# Mutating an antibody Fv against an AraC/XylS-type domain

An aspartate stands out at this site, bringing a negative charge to the start of a loop that continues through proline, phenylalanine and tyrosine. It belongs to the target, an HTH araC/xylS-type domain-containing protein from an Aerophobetes bacterium. All structures and binding changes here are computed, and none is measured in a laboratory.

Target: MRQRYPIQMQVVEKDSGNIVFKASLPVESIFNSSSKFDELLAYVERKYTQTIRECKELLKRSTFQKRANSKVYWIIGDSILKFMRSLEDTPFYLRNQCAFFARDLGLSQTSIWKIIRFRKKFPKKDLIDPTIPWSLYREGRVELSR

Starting Fv: VH: QVQLQESGPGLVKPSETLSLTCTVSGGSGSSSNRYAGWIRQPPGKGLEWIGSIFRLGLPVYNPSLKSRVTISVDTSKNQFSLKMNSMTAADTAVYYCARAGRLEDDDDLQGAKGAFDYWGQGTLVTVSS VL: QSALTQPPSVSGAPGQRVAISCTGSSAFNLADNVIHWYQQLPRTAPKLLIYGDNNRPSGVPDRFSGSQSGTSASLVITGLQPEDEADYFCQSLDPSVYLYVFGTGTKVTVL

Numbering is sequential along each chain, without an antibody numbering scheme. The starting Fv, which the modelling cannot place reliably on the target, serves as the current lead until a mutant beats it.

## VH F54K

Is the VH F54K mutant a weaker or stronger partner for the target?

Result: Weaker, by prediction. A flexible, positively charged side chain replaces an aromatic ring in CDR-H2. Neither version settles into a dependable position, so contacts cannot explain the decline.

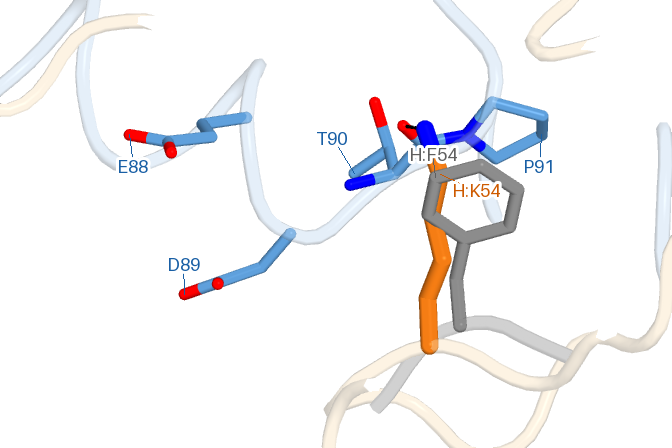
VH F54K near target Glu88, Asp89, Thr90 and Pro91, with the old side chain gray, the new one orange and target residues blue. Throughout, dashed lines are the polar contacts of just the one model drawn; some don't hold up in repeat predictions, and the text doesn't count them.

## VH L56V/VL S96Q

Would VH L56V/VL S96Q count as affinity maturation?

Result: No, predicted affinity stays about flat. The mutant does find a binding position, with VH Val56 in CDR-H2 against target Leu40, Asp89 and Thr90, and VL Gln96 in CDR-L3 grazing target Pro6 and Val27. These contacts bring no clear advantage, and the pair is dropped.

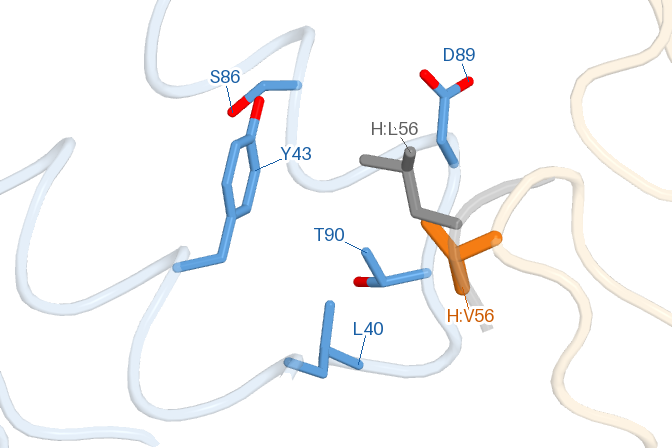
VH L56V near target Leu40, Tyr43, Asp89 and Thr90.

## VH F54W/L56S

How does VH F54W/L56S fare against the current lead?

Result: It fares worse in the prediction. One CDR-H2 side chain grows while another becomes small and polar. With no reliable placement before or after, the cause remains open.

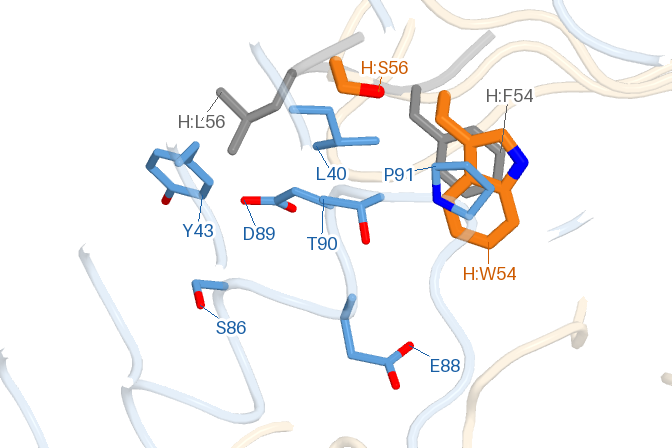
VH F54W/L56S near target Leu40, Tyr43, Asp89 and Pro91.

## VH F54K/VL Y98R

Is binding lost with VH F54K/VL Y98R?

Result: Yes, modelled binding declines. Two aromatic residues become cations, and the Fv still lacks a trustworthy position. VH F54K is also unfavorable alone, so this says little about arginine in CDR-L3.

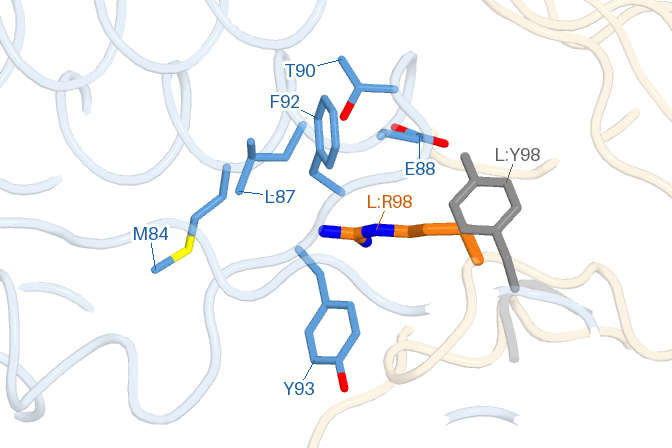
VL Y98R near target Leu87, Glu88, Phe92 and Tyr93, with the old binder overlaid on the new pose.

## VH P59T/Q110N

Would VH P59T/Q110N make the binder better?

Result: Probably, yes, and by a large predicted margin. The previously unplaced Fv now has a defined interface. In CDR-H2, VH Thr59 rests on target Asn32 and hydrogen-bonds to it through both backbone and side chain. In CDR-H3, VH Asn110 lies against target Tyr5 and Tyr93 and hydrogen-bonds to the backbone of target Leu94.

Threonine offers a backbone NH and a hydroxyl that proline lacks, while the shorter asparagine may hold its amide at a better distance than glutamine. Their separate contributions are unknown, and both carry forward in the current lead.

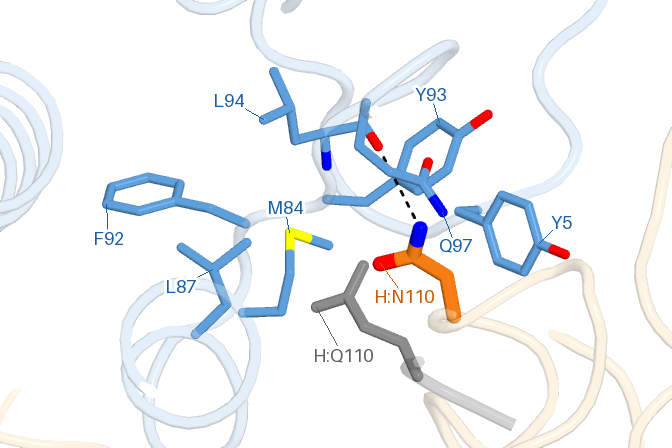
VH Q110N near target Tyr5, Tyr93, Leu94 and Gln97.

## VH F54S/T59N

Which binds more tightly, VH F54S/T59N or the current lead?

Result: The current lead, by a wide computed margin. In the lead, VH Phe54 covers target Asp89, Thr90 and Pro91, and VH Thr59 bonds to target Asn32. The mutant loses its defined position altogether. Serine may be too small to cover the loop, or asparagine may upset the hydrogen-bond geometry.

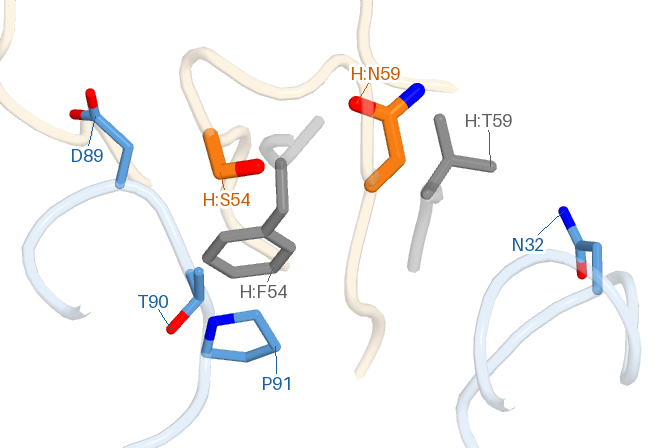
VH F54S/T59N near target Asn32, Asp89, Thr90 and Pro91.

## VL V34F/P95Y

Does VL V34F/P95Y give a weaker or stronger partner?

Result: Stronger, the modelling suggests. In CDR-L1, VL Val34 touches target Arg4, whereas Phe34 meets target Tyr93. In CDR-L3, VL Pro95 only skims the target, whereas Tyr95 presses against target Tyr5 and Tyr93. VH Asn110 also gains a hydrogen bond to target Gln97, though VL Leu93 leaves target Pro6.

Broad rings plausibly suit this tyrosine-bearing surface better than compact side chains do. The pair joins the current lead.

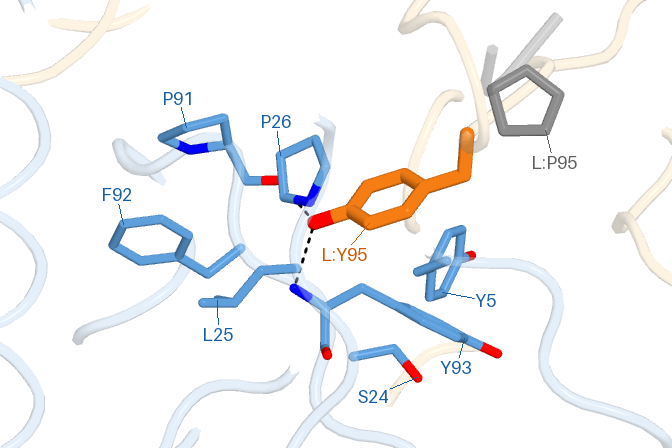
VL P95Y near target Tyr5, Leu25, Pro91 and Tyr93.

## VL N29H

Does VL N29H mature affinity?

Result: No, computed affinity is essentially level. Neither side chain at this CDR-L1 position keeps a lasting hold on the target. A salt bridge between VH Glu104 and target Arg85 disappears without evident cost, and the lead stands.

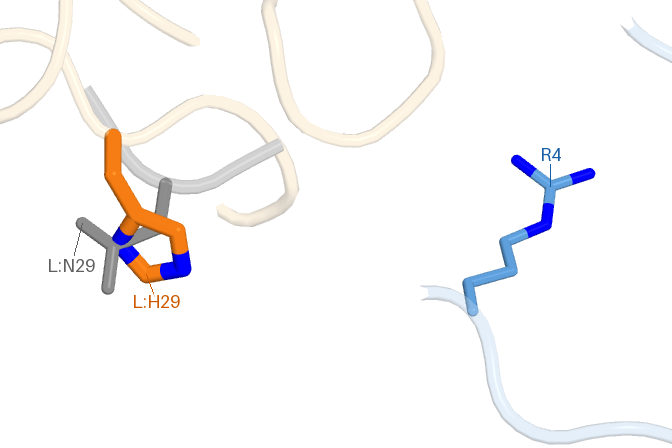
VL N29H near target Arg4.

## VH D107E

How does VH D107E compare with the current lead?

Result: About equally, as modelled. VH Asp107 in CDR-H3 makes no persistent contact, and the longer glutamate just brushes target Trp113 and Lys120. So glancing an approach seems to add little, even toward an opposite charge, and the mutation is not kept.

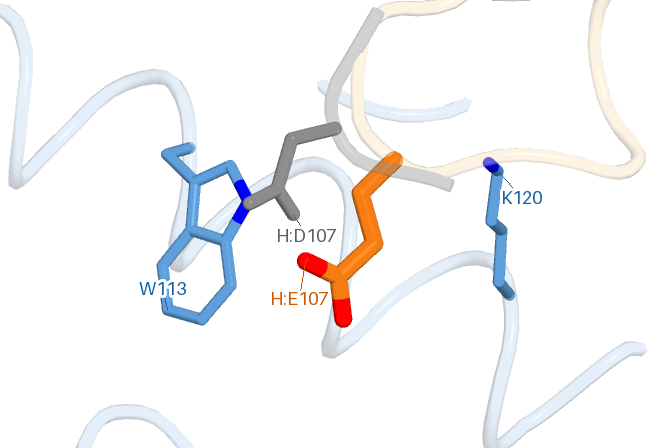
VH D107E near target Trp113 and Lys120.

## VH V60Q/VL Y95P

Does VH V60Q/VL Y95P cost binding?

Result: Yes, binding is predicted to fall. VH Gln60 in CDR-H2 touches target Ile30 and Phe31 as valine does, but restoring VL Pro95 gives up target Tyr5 and Tyr93. VH Leu109 and Asn110 also release target Gln97, while VH Tyr35 gains a hydrogen bond to target Asp89. The missing ring is a likely cause, although a polar glutamine on a hydrophobic patch could contribute.

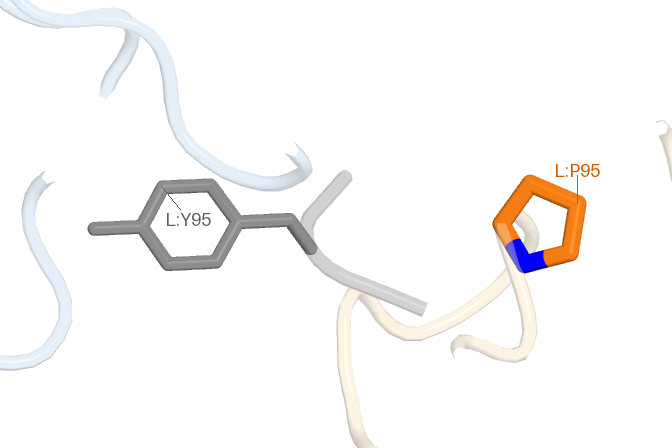
VL Y95P, with the old binder overlaid on the new pose and no target residue near enough to draw.

## VH K113L/VL F34L

Would VH K113L/VL F34L improve the binder?

Result: Probably not; the prediction is far worse. VH Lys113 in CDR-H3 hydrogen-bonds to the backbone of target Leu87, Thr90 and Phe92. Leucine keeps its contact with target Tyr93 but cannot supply those bonds. Meanwhile, VL Leu34 meets target Arg4 in place of Tyr93.

An ammonium group suits the backbone carbonyls at a helix end, so losing it probably matters, though the two mutations are not tested separately.

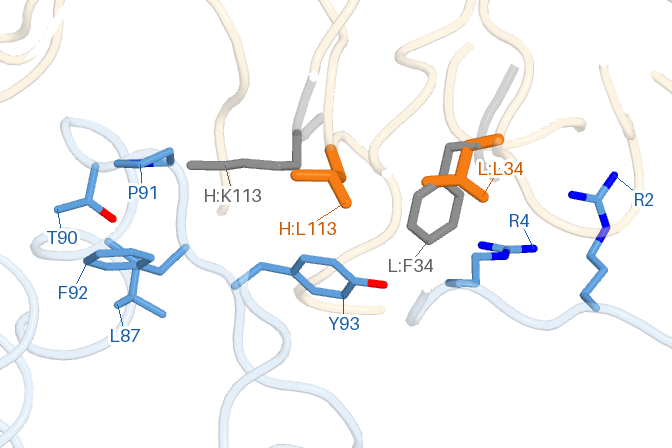
VH K113L/VL F34L near target Arg4, Leu87, Thr90, Phe92 and Tyr93.

## VH L58F/VL Y95F

Of VH L58F/VL Y95F and the current lead, which binds more tightly?

Result: The lead is expected to. VH Leu58 in CDR-H2 nestles among target Phe31, Lys36, Phe37 and Pro91. Phenylalanine keeps Pro91 but otherwise shifts to target Glu39, Leu40 and Thr90. Nearby, VH Arg55 loses target Leu40 and Tyr43 as VH Leu56 picks up Tyr43 and Asp89.

This rearrangement suggests that the ring fits leucine's niche poorly. However, VL Phe95, lacking the hydroxyl, also loses target Tyr5 and may share responsibility.

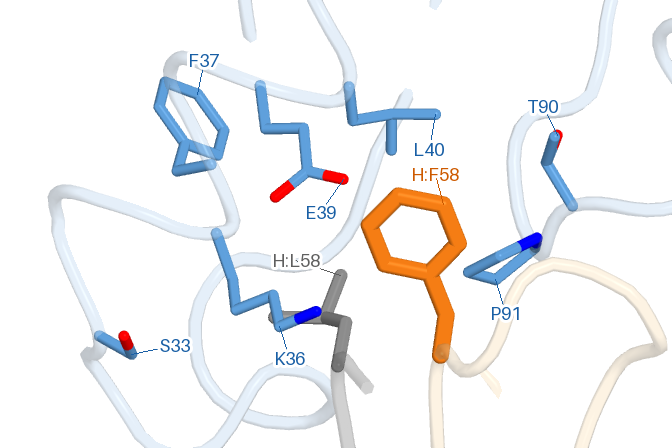
VH L58F near target Lys36, Phe37, Glu39, Leu40 and Pro91.

## VH R55G/D106E

Is VH R55G/D106E the weaker or the stronger partner?

Result: The weaker, according to the modelling. VH Arg55 in CDR-H2 lies along target Leu40, Tyr43 and Asp89 and forms a salt bridge with the aspartate. Glycine retains only the backbone hydrogen bond to Asp89. VH residue 106 in CDR-H3 grazes target Lys120 either way, so the lost arginine is the likelier cause, despite new contacts from VH Leu56 and Leu58.

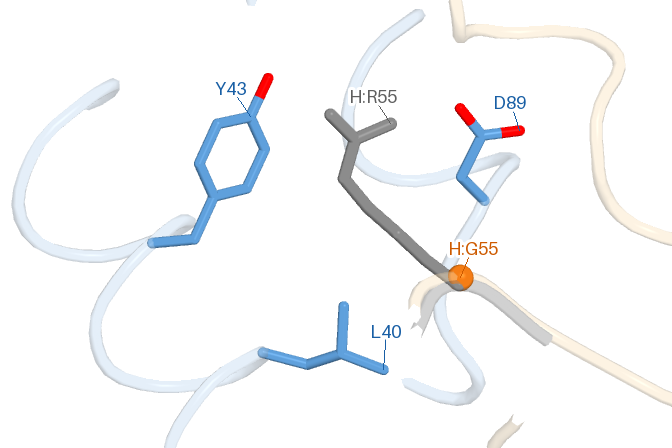
VH R55G near target Leu40, Tyr43 and Asp89.

## VL Y98H

Would VL Y98H be an affinity-maturing mutation?

Result: No, it erodes predicted affinity. VL Tyr98 in CDR-L3 touches target Ile30, Phe31 and Pro91 and hydrogen-bonds to the Pro91 backbone. Histidine keeps Ile30 and Phe31 but appears too short to reach the proline. New contacts from VH Tyr61 and Leu103 do not make up the difference.

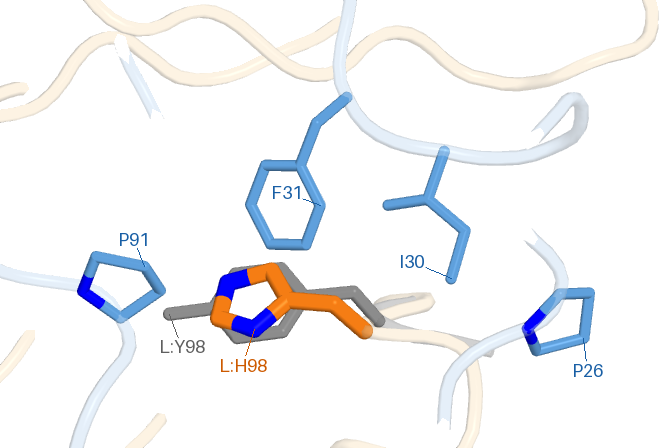
VL Y98H near target Ile30, Phe31 and Pro91.

## VH L58H

How does VH L58H fare beside the current lead?

Result: Far worse, by computation. Leucine's fit among target Phe31, Lys36, Phe37 and Pro91 gives way to an Fv with no dependable placement. Histidine is both flat and polar, and this largely hydrophobic niche seems to prefer a branched aliphatic side chain, consistent with the L58F mutant.

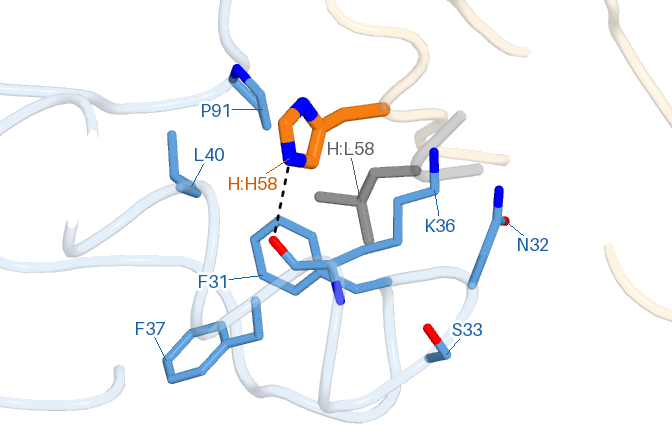
VH L58H near target Phe31, Lys36, Phe37 and Pro91.

## VH L56F

Is binding lost with VH L56F?

Result: No, the prediction shows a gain. VH Leu56 touches target Glu39 and Leu40, and phenylalanine keeps both while reaching target Tyr43. The larger ring presumably covers more of this helix face.

Elsewhere, VH Arg34 gains a salt bridge to target Asp89, and VH Tyr61 and framework Lys66 engage target Asn32. The links from VH Glu104 to target Arg85 and VH Asn110 to target Gln97 lapse. The mutation is kept.

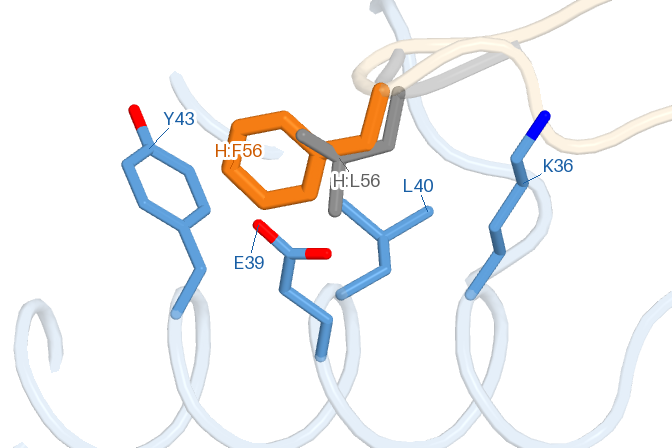
VH L56F near target Lys36, Glu39, Leu40 and Tyr43.

## What the target wants from a binder

The best design combines VH L56F/P59T/Q110N with VL V34F/P95Y. It is predicted to bind far better than the start, with moderate confidence in the interface.

Final Fv: VH: QVQLQESGPGLVKPSETLSLTCTVSGGSGSSSNRYAGWIRQPPGKGLEWIGSIFRFGLTVYNPSLKSRVTISVDTSKNQFSLKMNSMTAADTAVYYCARAGRLEDDDDLNGAKGAFDYWGQGTLVTVSS VL: QSALTQPPSVSGAPGQRVAISCTGSSAFNLADNFIHWYQQLPRTAPKLLIYGDNNRPSGVPDRFSGSQSGTSASLVITGLQPEDEADYFCQSLDYSVYLYVFGTGTKVTVL

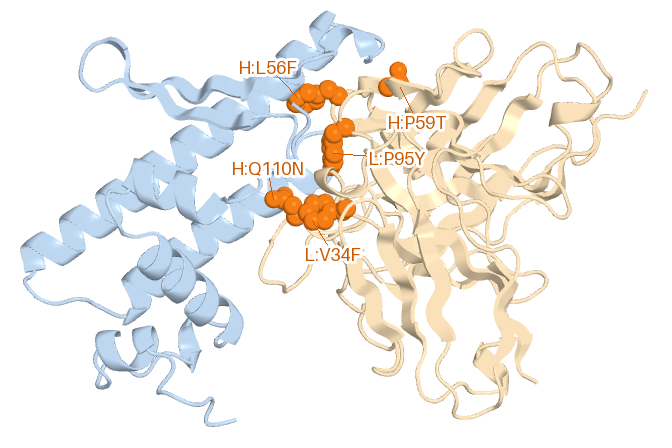
The final complex, with the target pale blue, the binder pale orange and side chains that differ from the start as orange spheres.

The predictions favor surrounding the target loop from Asp89 to Leu94. VH Arg34 and Arg55 pair with Asp89, VH Phe54 covers Asp89 through Pro91, and VH Lys113 and Asn110 offer hydrogen bonds to the target backbone. Beside that loop, they favor an aliphatic leucine at VH 58, an aromatic ring at VH 56 against target Leu40 and Tyr43, and threonine at VH 59 to bond with target Asn32.

On the light chain, they favor VL Tyr98 against target Phe31 and Pro91, VL Tyr95 against target Tyr93, and VL Phe34, which ends up on target Arg4. Several of these preferences rest on paired mutations and are correspondingly less certain.

The predictions argue against rings at VH 58, shortening VL Tyr98, and stripping away VH Phe54, Arg55 or Lys113. The substitutions tried at the fringe, VL 29 and VH 107, offer no expected benefit.